# Design notebook: a minibinder against an S24/S26 family peptidase

The target was an S24/S26 family peptidase from Bacillota, and the sequence used may be a single domain of it. This family includes signal peptidases, which cut the leader sequences from exported proteins. The binder was a minibinder of 93 residues, built mostly from helices.

Target sequence: MKQTGNIEQCLKDMGFAVVPISGTSMWPLLKEGKSQVQLVSGRTKQLKKGDIVLYRRKDGTLVLHRIIKIVKNNTYLVCGDHQWKSEEQIREDQILAAAQGFFINGRYIDEKIWWYRLYQKIWNGNLTIRRCCLAFLRLTGLEKKSLK

Starting design: MSFREKAEKASEVADEMDETESEKELKELDKEYLSLMKQLMKKLRVLAKQAEKAKANGGDITAILQDQAGRKKLMDAFGVSEEDVDFLLDMFQ

Predicted complex (target, then binder):
């Protein structure tokens, strides 16, 4: 995680950073080796359900997950898109930036594009529905094809 | 109204619901949102059926998107551009 410190400093200095995706926790939207995320620190002032955020866990690890729910006292429930168990009690001061857009296989996708907004509504609507969708993608072979 | 147009409208309704404080207006918007989402999910279930059929035949649905006739049928059925289909292919390849 050598670049973790560089990302935080870049966000402080520039107000934004474009970071590569590591791991599979944001699949199917974001894939390791093929996707990057445009993060903007100023977006933490108006966080919404469905935003993808970069936050620091108590152990110092930087994580990129989606806000599932906004709870009282400025805390958040988050969950990776490839998961269906949420991480609770994420505080606003743990959140360094939120995504403004994505690079998928070299193409920039603005968060306002119509199919992303639909994906976001489906994925955030109900974690049980998400779990069923993920099971469907696995059983049809699309998960294996995409992650190979 | 195409699938794309319905999706855009559903997203607009959802945004309006987030900004509306009136309980009466929220109930009306929720009704519209659920109706649109039901129609969208019905169409997606048809696509899901095609994906299952493709898997049963030893392939996957992305082969349909690489075939020019199948690609055109998808584009016409959903009202989506060739660029949208290219993104879908990129996500699963």
């Amino acid at each position: 995680m050598k670049q973790t410190g560089n990302i935080e400093q870049c966000l402080k200095d520039m107000g934004f950073a474009v970071v590569p995706i590591s791991g599979t926790s944001m699949w199917p939207l974001l894939k390791e080796g093929k996707s990057q995320v445009q993060l903007v620190s100023g977006r933490t002032k108006q966080l919404k359900k469905g935003d993808i955020v970069l936050y620091r866990r108590k152990d110092g690890t930087l994580v990129l997950h989606r806000i599932i729910k906004i709870v009282k006292n400025n805390t958040y429930l988050v969950c990776g898109d490839h998961q269906w168990k949420s991480e609770e009690q994420i505080r606003e001061d743990q959140i360094l930036a939120a995504a403004q857009g994505f690079f998928i296989n070299g193409r920039y996708i603005d968060e306002k594009i119509w199919w992303y907004r639909l994906y976001q509504k489906i994925w955030n609507g109900n974690l049980t529905i998400r779990r069923c969708c993920l099971a469907f993608l696995r059983l049809t072979g699309l998960e294996k094809k995409s992650l190979k | 109204m195409s699938f794309r147009e319905k999706a855009e409208k559903a997203s607009e309704v959802a945004d309006e619901m987030d900004e509306t404080e009136s309980e009466k207006e929220l109930k009306e918007l929720d009704k519209e949102y659920l109706s649109l989402m039901k129609q969208l999910m019905k169409k997606l279930r048809v696509l899901a059926k095609q994906a299952e059929k493709a898997k049963a035949n030893g392939g996957d649905i992305t082969a349909i998107l690489q075939d020019q006739a199948g690609r055109k049928k998808l584009m016409d059925a959903f009202g989506v551009s060739e660029e949208d289909v290219d993104f879908l292919l990129d996500m699963f390849q």

Structures and verdicts alike came from computation, with nothing measured at the bench, so whether any of these designs truly binds is unknown.

The site on the target mixed greasy and basic surface. W114, W115, L118 and I122 offered large hydrophobic side chains, and F136, L137, T140 and L142 formed a second, mostly hydrophobic stretch. Among them stood the positive charges of R107, R117, K121 and K145. In the starting model, helix 1 of the binder met W114, L118 and R117 through F3, R4, A7, E8, S11 and D15. M37 and M41 on helix 2 touched I122. Near the far end of the chain, F87, M91 and F92 covered hydrophobic ground, while D60 formed a salt bridge with K145. This starting design was the first baseline.

## R4A with G79S

This design paired a replacement on helix 1 with one in a loop, and it was predicted to impair binding severely. In the baseline, the binder's R4 lay against the target's W114, whereas G79 had no steady target contact. The model found no reliable placement for either new residue. Alanine lacks arginine's length and charge, which may have cost the contact with W114, but the replacements came together and their effects cannot be separated.

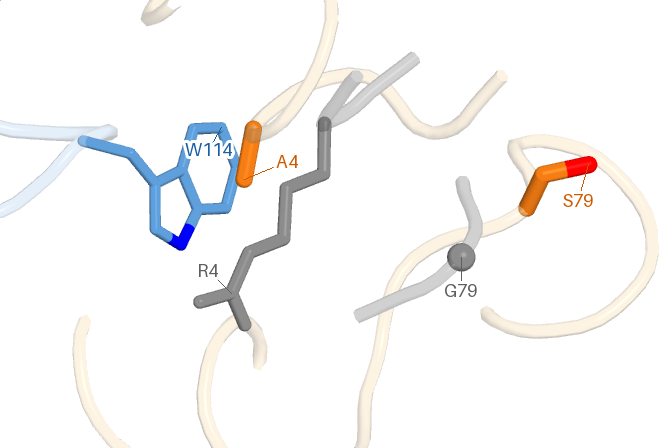
R4A and G79S laid onto the earlier design's pose, with the old side chain in gray, the new one in orange and target residue W114 in blue. In every panel, a dashed line is a polar contact in that particular model; the text counts only contacts that most of the models share.

## R4F with D60Q

Position 4 was changed again, this time alongside the loop residue D60, and the calculation strongly disfavored the pair. Before the change, R4 touched W114, while D60 touched L142 and K145 and held a salt bridge with K145. Neither F4 nor Q60 was placed with confidence. Glutamine is neutral and cannot replace that salt bridge, and phenylalanine removes the positive charge at position 4. Either loss could have contributed; this design could not say which mattered more.

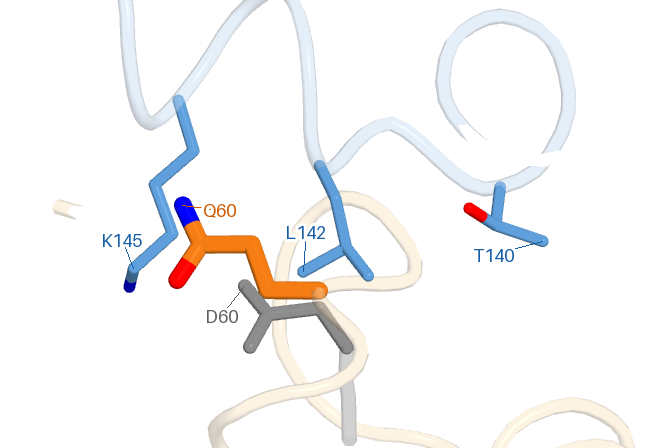
D60Q laid onto the earlier design's pose, near target residues T140, L142 and K145.

## S11K

Predicted affinity was far lower with this single replacement in the middle of helix 1. The baseline's S11 was a small polar residue resting against the target's R117. K11 had no dependable position in the model, so its new contacts are unknown. A likely reason is charge: lysine brings a second positive group toward R117, where like charges repel.

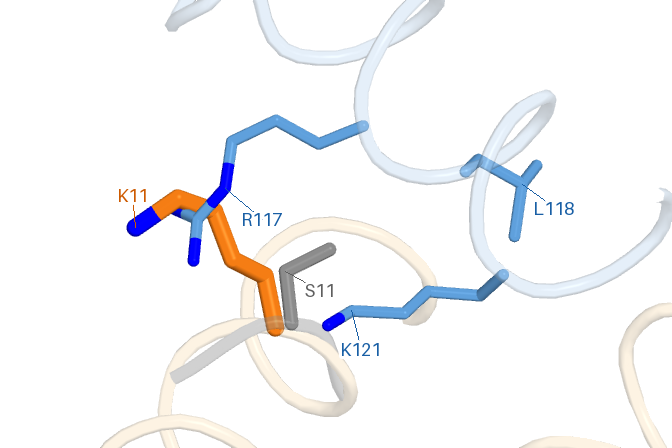
S11K laid onto the earlier design's pose, with target residues R117, L118 and K121.

## R4H

Histidine at position 4, tested alone, was computed to be highly unfavorable. The arginine it replaced had been in contact with W114, and the model gave H4 no trustworthy position there. Histidine is aromatic, but it is shorter than arginine and mostly uncharged at neutral pH. The result suggests that an aromatic ring did not make up for the lost reach and charge.

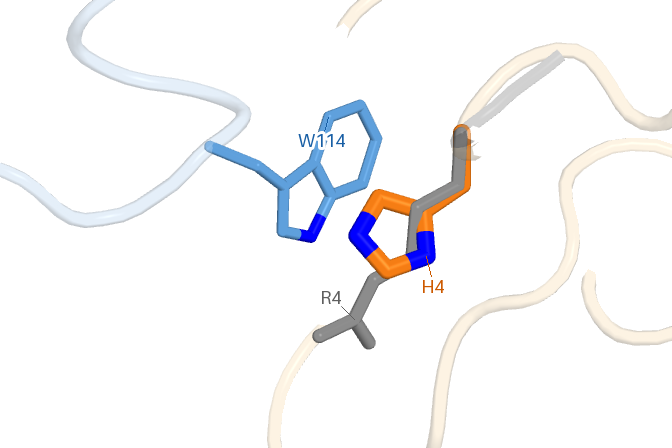
R4H laid onto the earlier design's pose, beside target residue W114.

## A14G with F87K

These replacements, on helix 1 and helix 5, were together predicted to impair binding by a large margin. A14 had touched the target's K121, and F87 had covered R107, I109 and W115. Both new residues lacked a confident placement. Lysine at 87 would put a positive charge near R107, a plausible source of repulsion, but the glycine may also have done harm, and the blame cannot be divided.

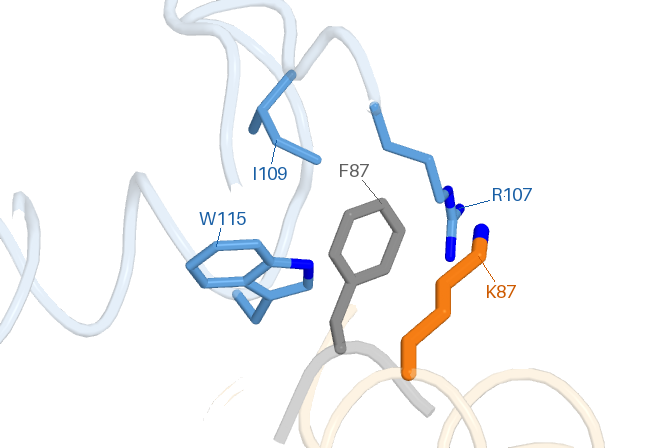
F87K laid onto the earlier design's pose, with target residues R107, I109 and W115.

## R4K

The calculation favored this replacement, and K4 was carried forward into a new baseline. Arginine and lysine are both long and positively charged, and K4 kept the contact with W114 that R4 had made. That likeness may explain why the position tolerated the swap. It does not explain why lysine came out ahead, and the listed contacts offer no answer.

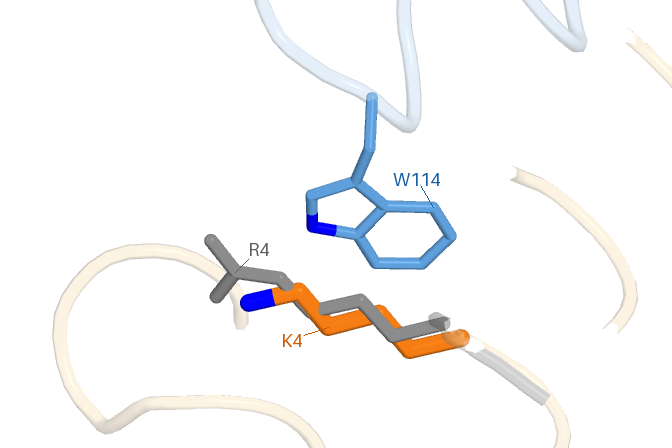
R4K beside target residue W114.

## F87V

Replacing the aromatic F87 on helix 5 with the smaller V87 was predicted to improve binding, so V87 joined K4 in the baseline. F87 had been touching I109 and W115; V87 kept W115 and met R107 instead of I109. Elsewhere, T62 gained contact with K145, while D15 lost a salt bridge with K121 and M37 lost its contact with I122. Evidently the large ring was not essential here, although this mixed exchange of contacts does not account for the gain.

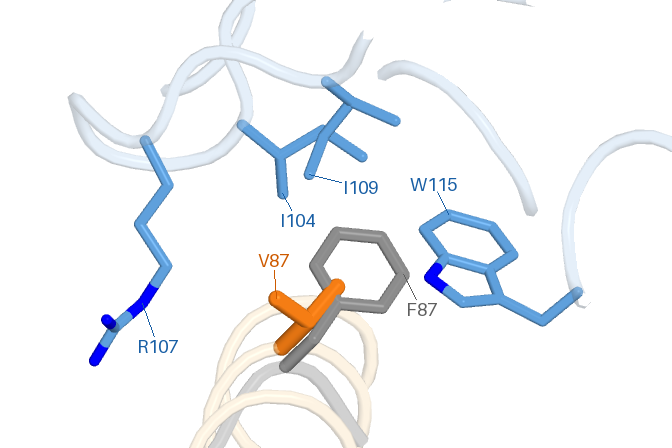
F87V with target residues I104, R107, I109 and W115.

## S11R

Arginine in place of S11 was strongly disfavored by the calculation. As before, the baseline serine rested against R117, and the model could not place its substitute reliably. The outcome matched that of S11K, and the same inference fits: a positive side chain is poorly suited to a spot facing the target's own R117.

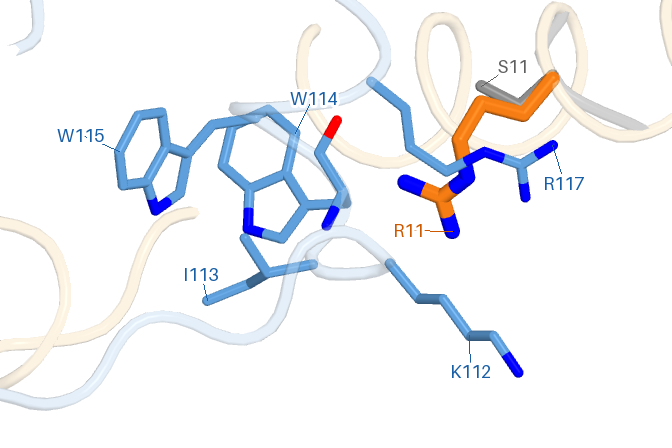
S11R laid onto the earlier design's pose, with target residues K112, I113, W114, W115 and R117.

## Q93D

This replacement at the very end of the binder left predicted affinity about the same, and the baseline kept Q93. Residue 93 formed a hydrogen bond to K31 through its backbone, and that bond remained with D93. M37 also regained I122, and M91 reached I104. Because the backbone made the key contact, the change of side chain probably mattered little, even with aspartate's negative charge close to a lysine.

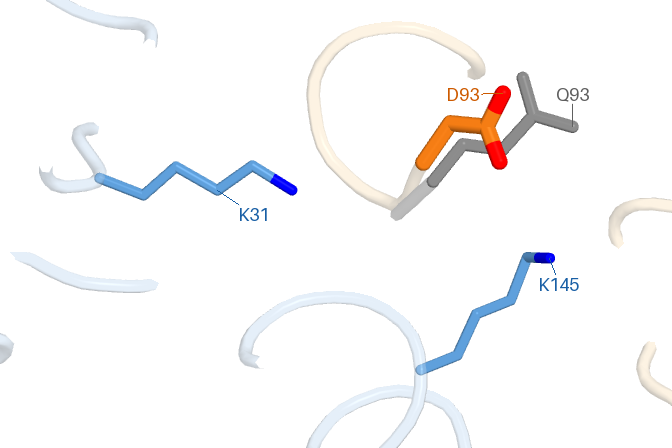
Q93D with target residues K31 and K145.

## D84W

Predicted affinity fell sharply when D84 on helix 5 became tryptophan. The aspartate had been touching W114 and sharing a hydrogen bond with it. W84 was not confidently placed, so there was no sign that it formed an alternative contact. Tryptophan is much bulkier than aspartate and has no negative charge, and the site may have had no room for that size.

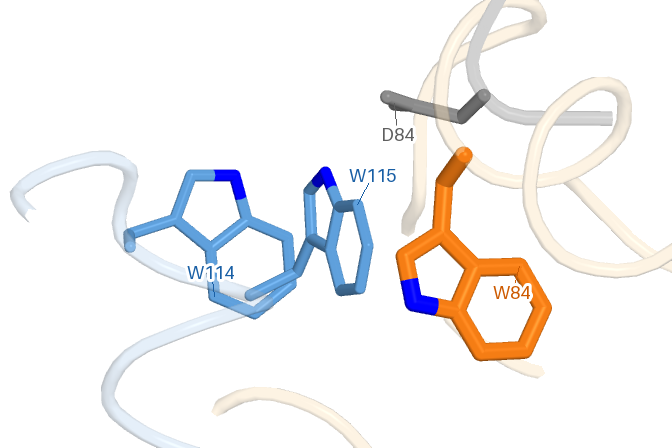
D84W with target residues W114 and W115.

## D15N

Exchanging D15 on helix 1 for asparagine was computed to be very unfavorable. The two side chains are close in size, but only aspartate is charged. D15 had held a salt bridge with R117; N15 merely grazed R117 and K121. T62 also lost its contact with K145. The loss of negative charge beside basic target residues is the simplest explanation.

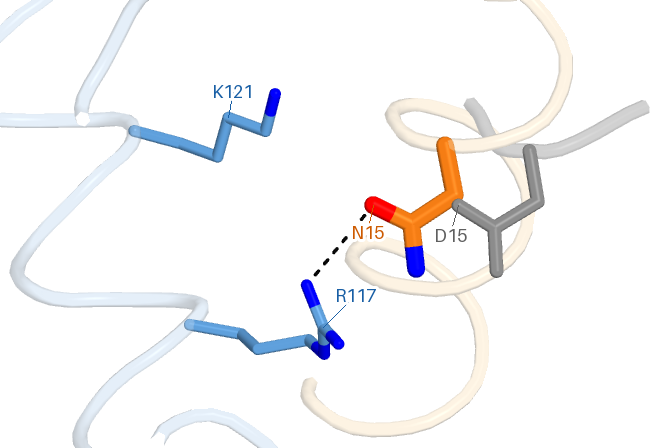
D15N with target residues R117 and K121.

## F92R

On helix 5, arginine in place of F92 was predicted to impair binding heavily. F92 had been in contact with W27, L137 and L142, a largely hydrophobic group, whereas R92 made only slight contact with K31. D15 gained a salt bridge with K121, D18 gained one with K49, and M37 met I122. Against that, K55 lost T140, and D60 lost both its contact and its salt bridge with K145. A charged side chain probably suited this greasy patch badly, and the new salt bridges did not rescue the design.

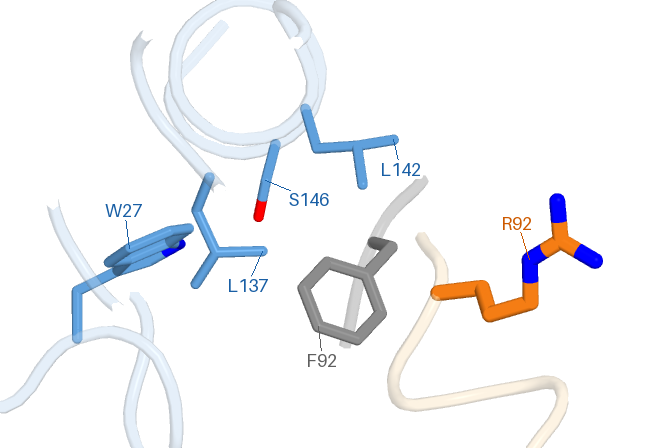
F92R with target residues W27, L137, L142 and S146.

## M41F with V87Q

This design joined a replacement on helix 2 to another at position 87, and the pair was favored by the calculation. F41 and Q87 therefore entered the baseline with K4. F41 kept the contact with I122 that M41 had made. Q87 retained R107 and W115, added I109 and formed a hydrogen bond to W115. D15 also gained a salt bridge with K121, M37 met I122, and A51 met T140. Glutamine's polar side chain could plausibly have helped through the new hydrogen bond, but neither replacement was tested alone, so the improvement belongs to the pair.

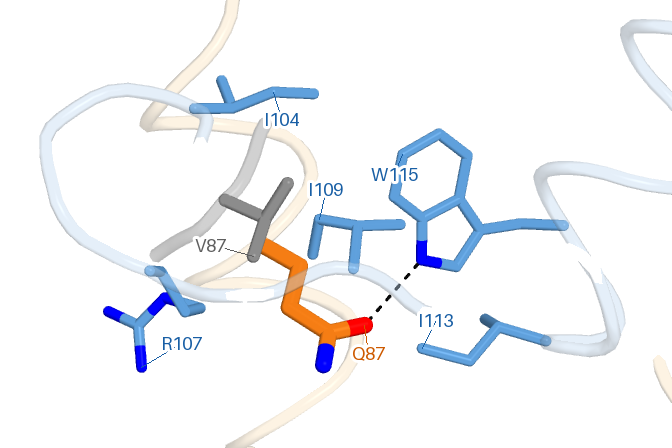
V87Q with target residues I104, R107, I109, I113 and W115.

## F3P

Proline in place of F3, near the start of helix 1, brought a large predicted loss of affinity. F3 had covered W114 and L118, and P3 had no reliable position in the model. Proline is smaller and not aromatic, so it probably could not cover the same hydrophobic surface.

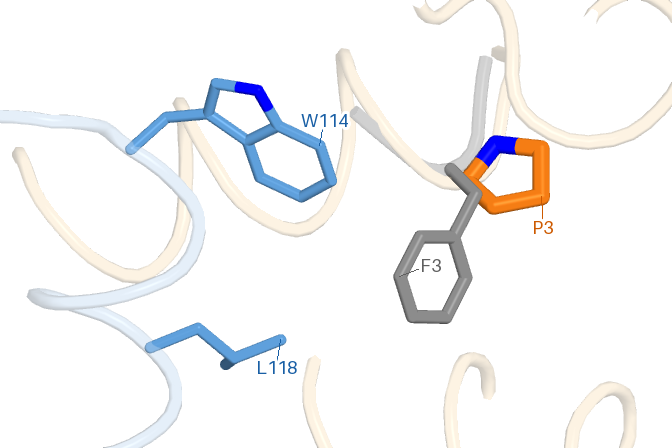
F3P laid onto the earlier design's pose, with target residues W114 and L118.

## L40F

The calculation strongly disfavored this replacement on helix 2, even though F40 made firmer contact with L118 than L40, which had only brushed it. The surroundings changed as well. F3 and M37 lost L118, and F41 left I122 for I129 and C133, while S11 gained a hydrogen bond to the backbone of L118. The larger ring may have crowded its neighbors out of their earlier contacts.

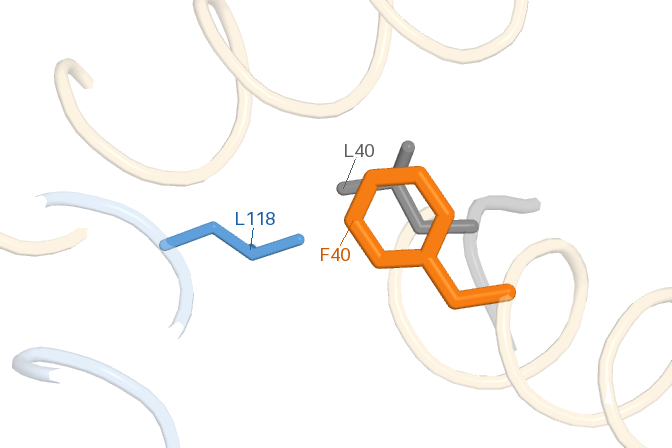
L40F with target residue L118.

## K4E

Reversing the charge at position 4 was predicted to impair binding greatly. K4 had rested against W114, while E4 could not be placed with confidence. Since lysine was accepted here and glutamate was not, a positive charge appears to matter at this position.

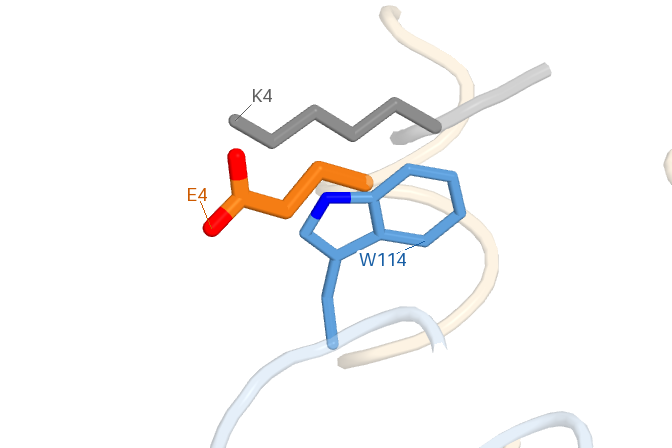
K4E laid onto the earlier design's pose, beside target residue W114.

## The final design

The last baseline was the best design overall. It carried R4K, M41F and F87Q relative to the start, and its predicted affinity was far higher. Its interface was modelled with confidence.

Final design: MSFKEKAEKASEVADEMDETESEKELKELDKEYLSLMKQLFKKLRVLAKQAEKAKANGGDITAILQDQAGRKKLMDAFGVSEEDVDQLLDMFQ

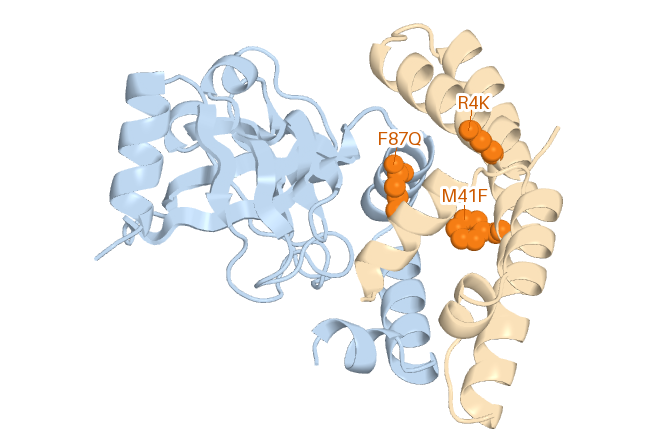
The whole final complex, with the target in pale blue, the binder in pale orange and the side chains that differ from the start as orange spheres.

## What this target wants from a binder

The predictions favor a binder that matches the target's mixture of greasy and basic surface. Opposite W114 and L118, position 3 should keep a large aromatic such as phenylalanine; proline was disfavored. Position 4, also against W114, calls for a long, positive side chain, with lysine preferred to arginine. Histidine and glutamate failed there on their own, and alanine and phenylalanine failed in company with other changes.

Facing R117 and K121, the predictions favor a negative charge at position 15 and a small, uncharged residue at position 11, where both lysine and arginine were rejected. D84 should stay beside W114 rather than give way to tryptophan. Keeping D60 near K145 is sensible on grounds of charge, but its only replacement was tested together with R4F, so that advice is tentative.

The hydrophobic patch around L137 and L142 favors phenylalanine at position 92, not arginine. On helix 2, leucine is preferred to phenylalanine at position 40. Phenylalanine at 41 looks suitable against I122, though it arrived with Q87. Position 87, near R107 and W115, is more adaptable: valine improved on phenylalanine, and glutamine did well alongside F41. Lysine there is best avoided, with some doubt because A14G accompanied it. At position 93, where the backbone makes the contact, the choice between glutamine and aspartate seems to matter little.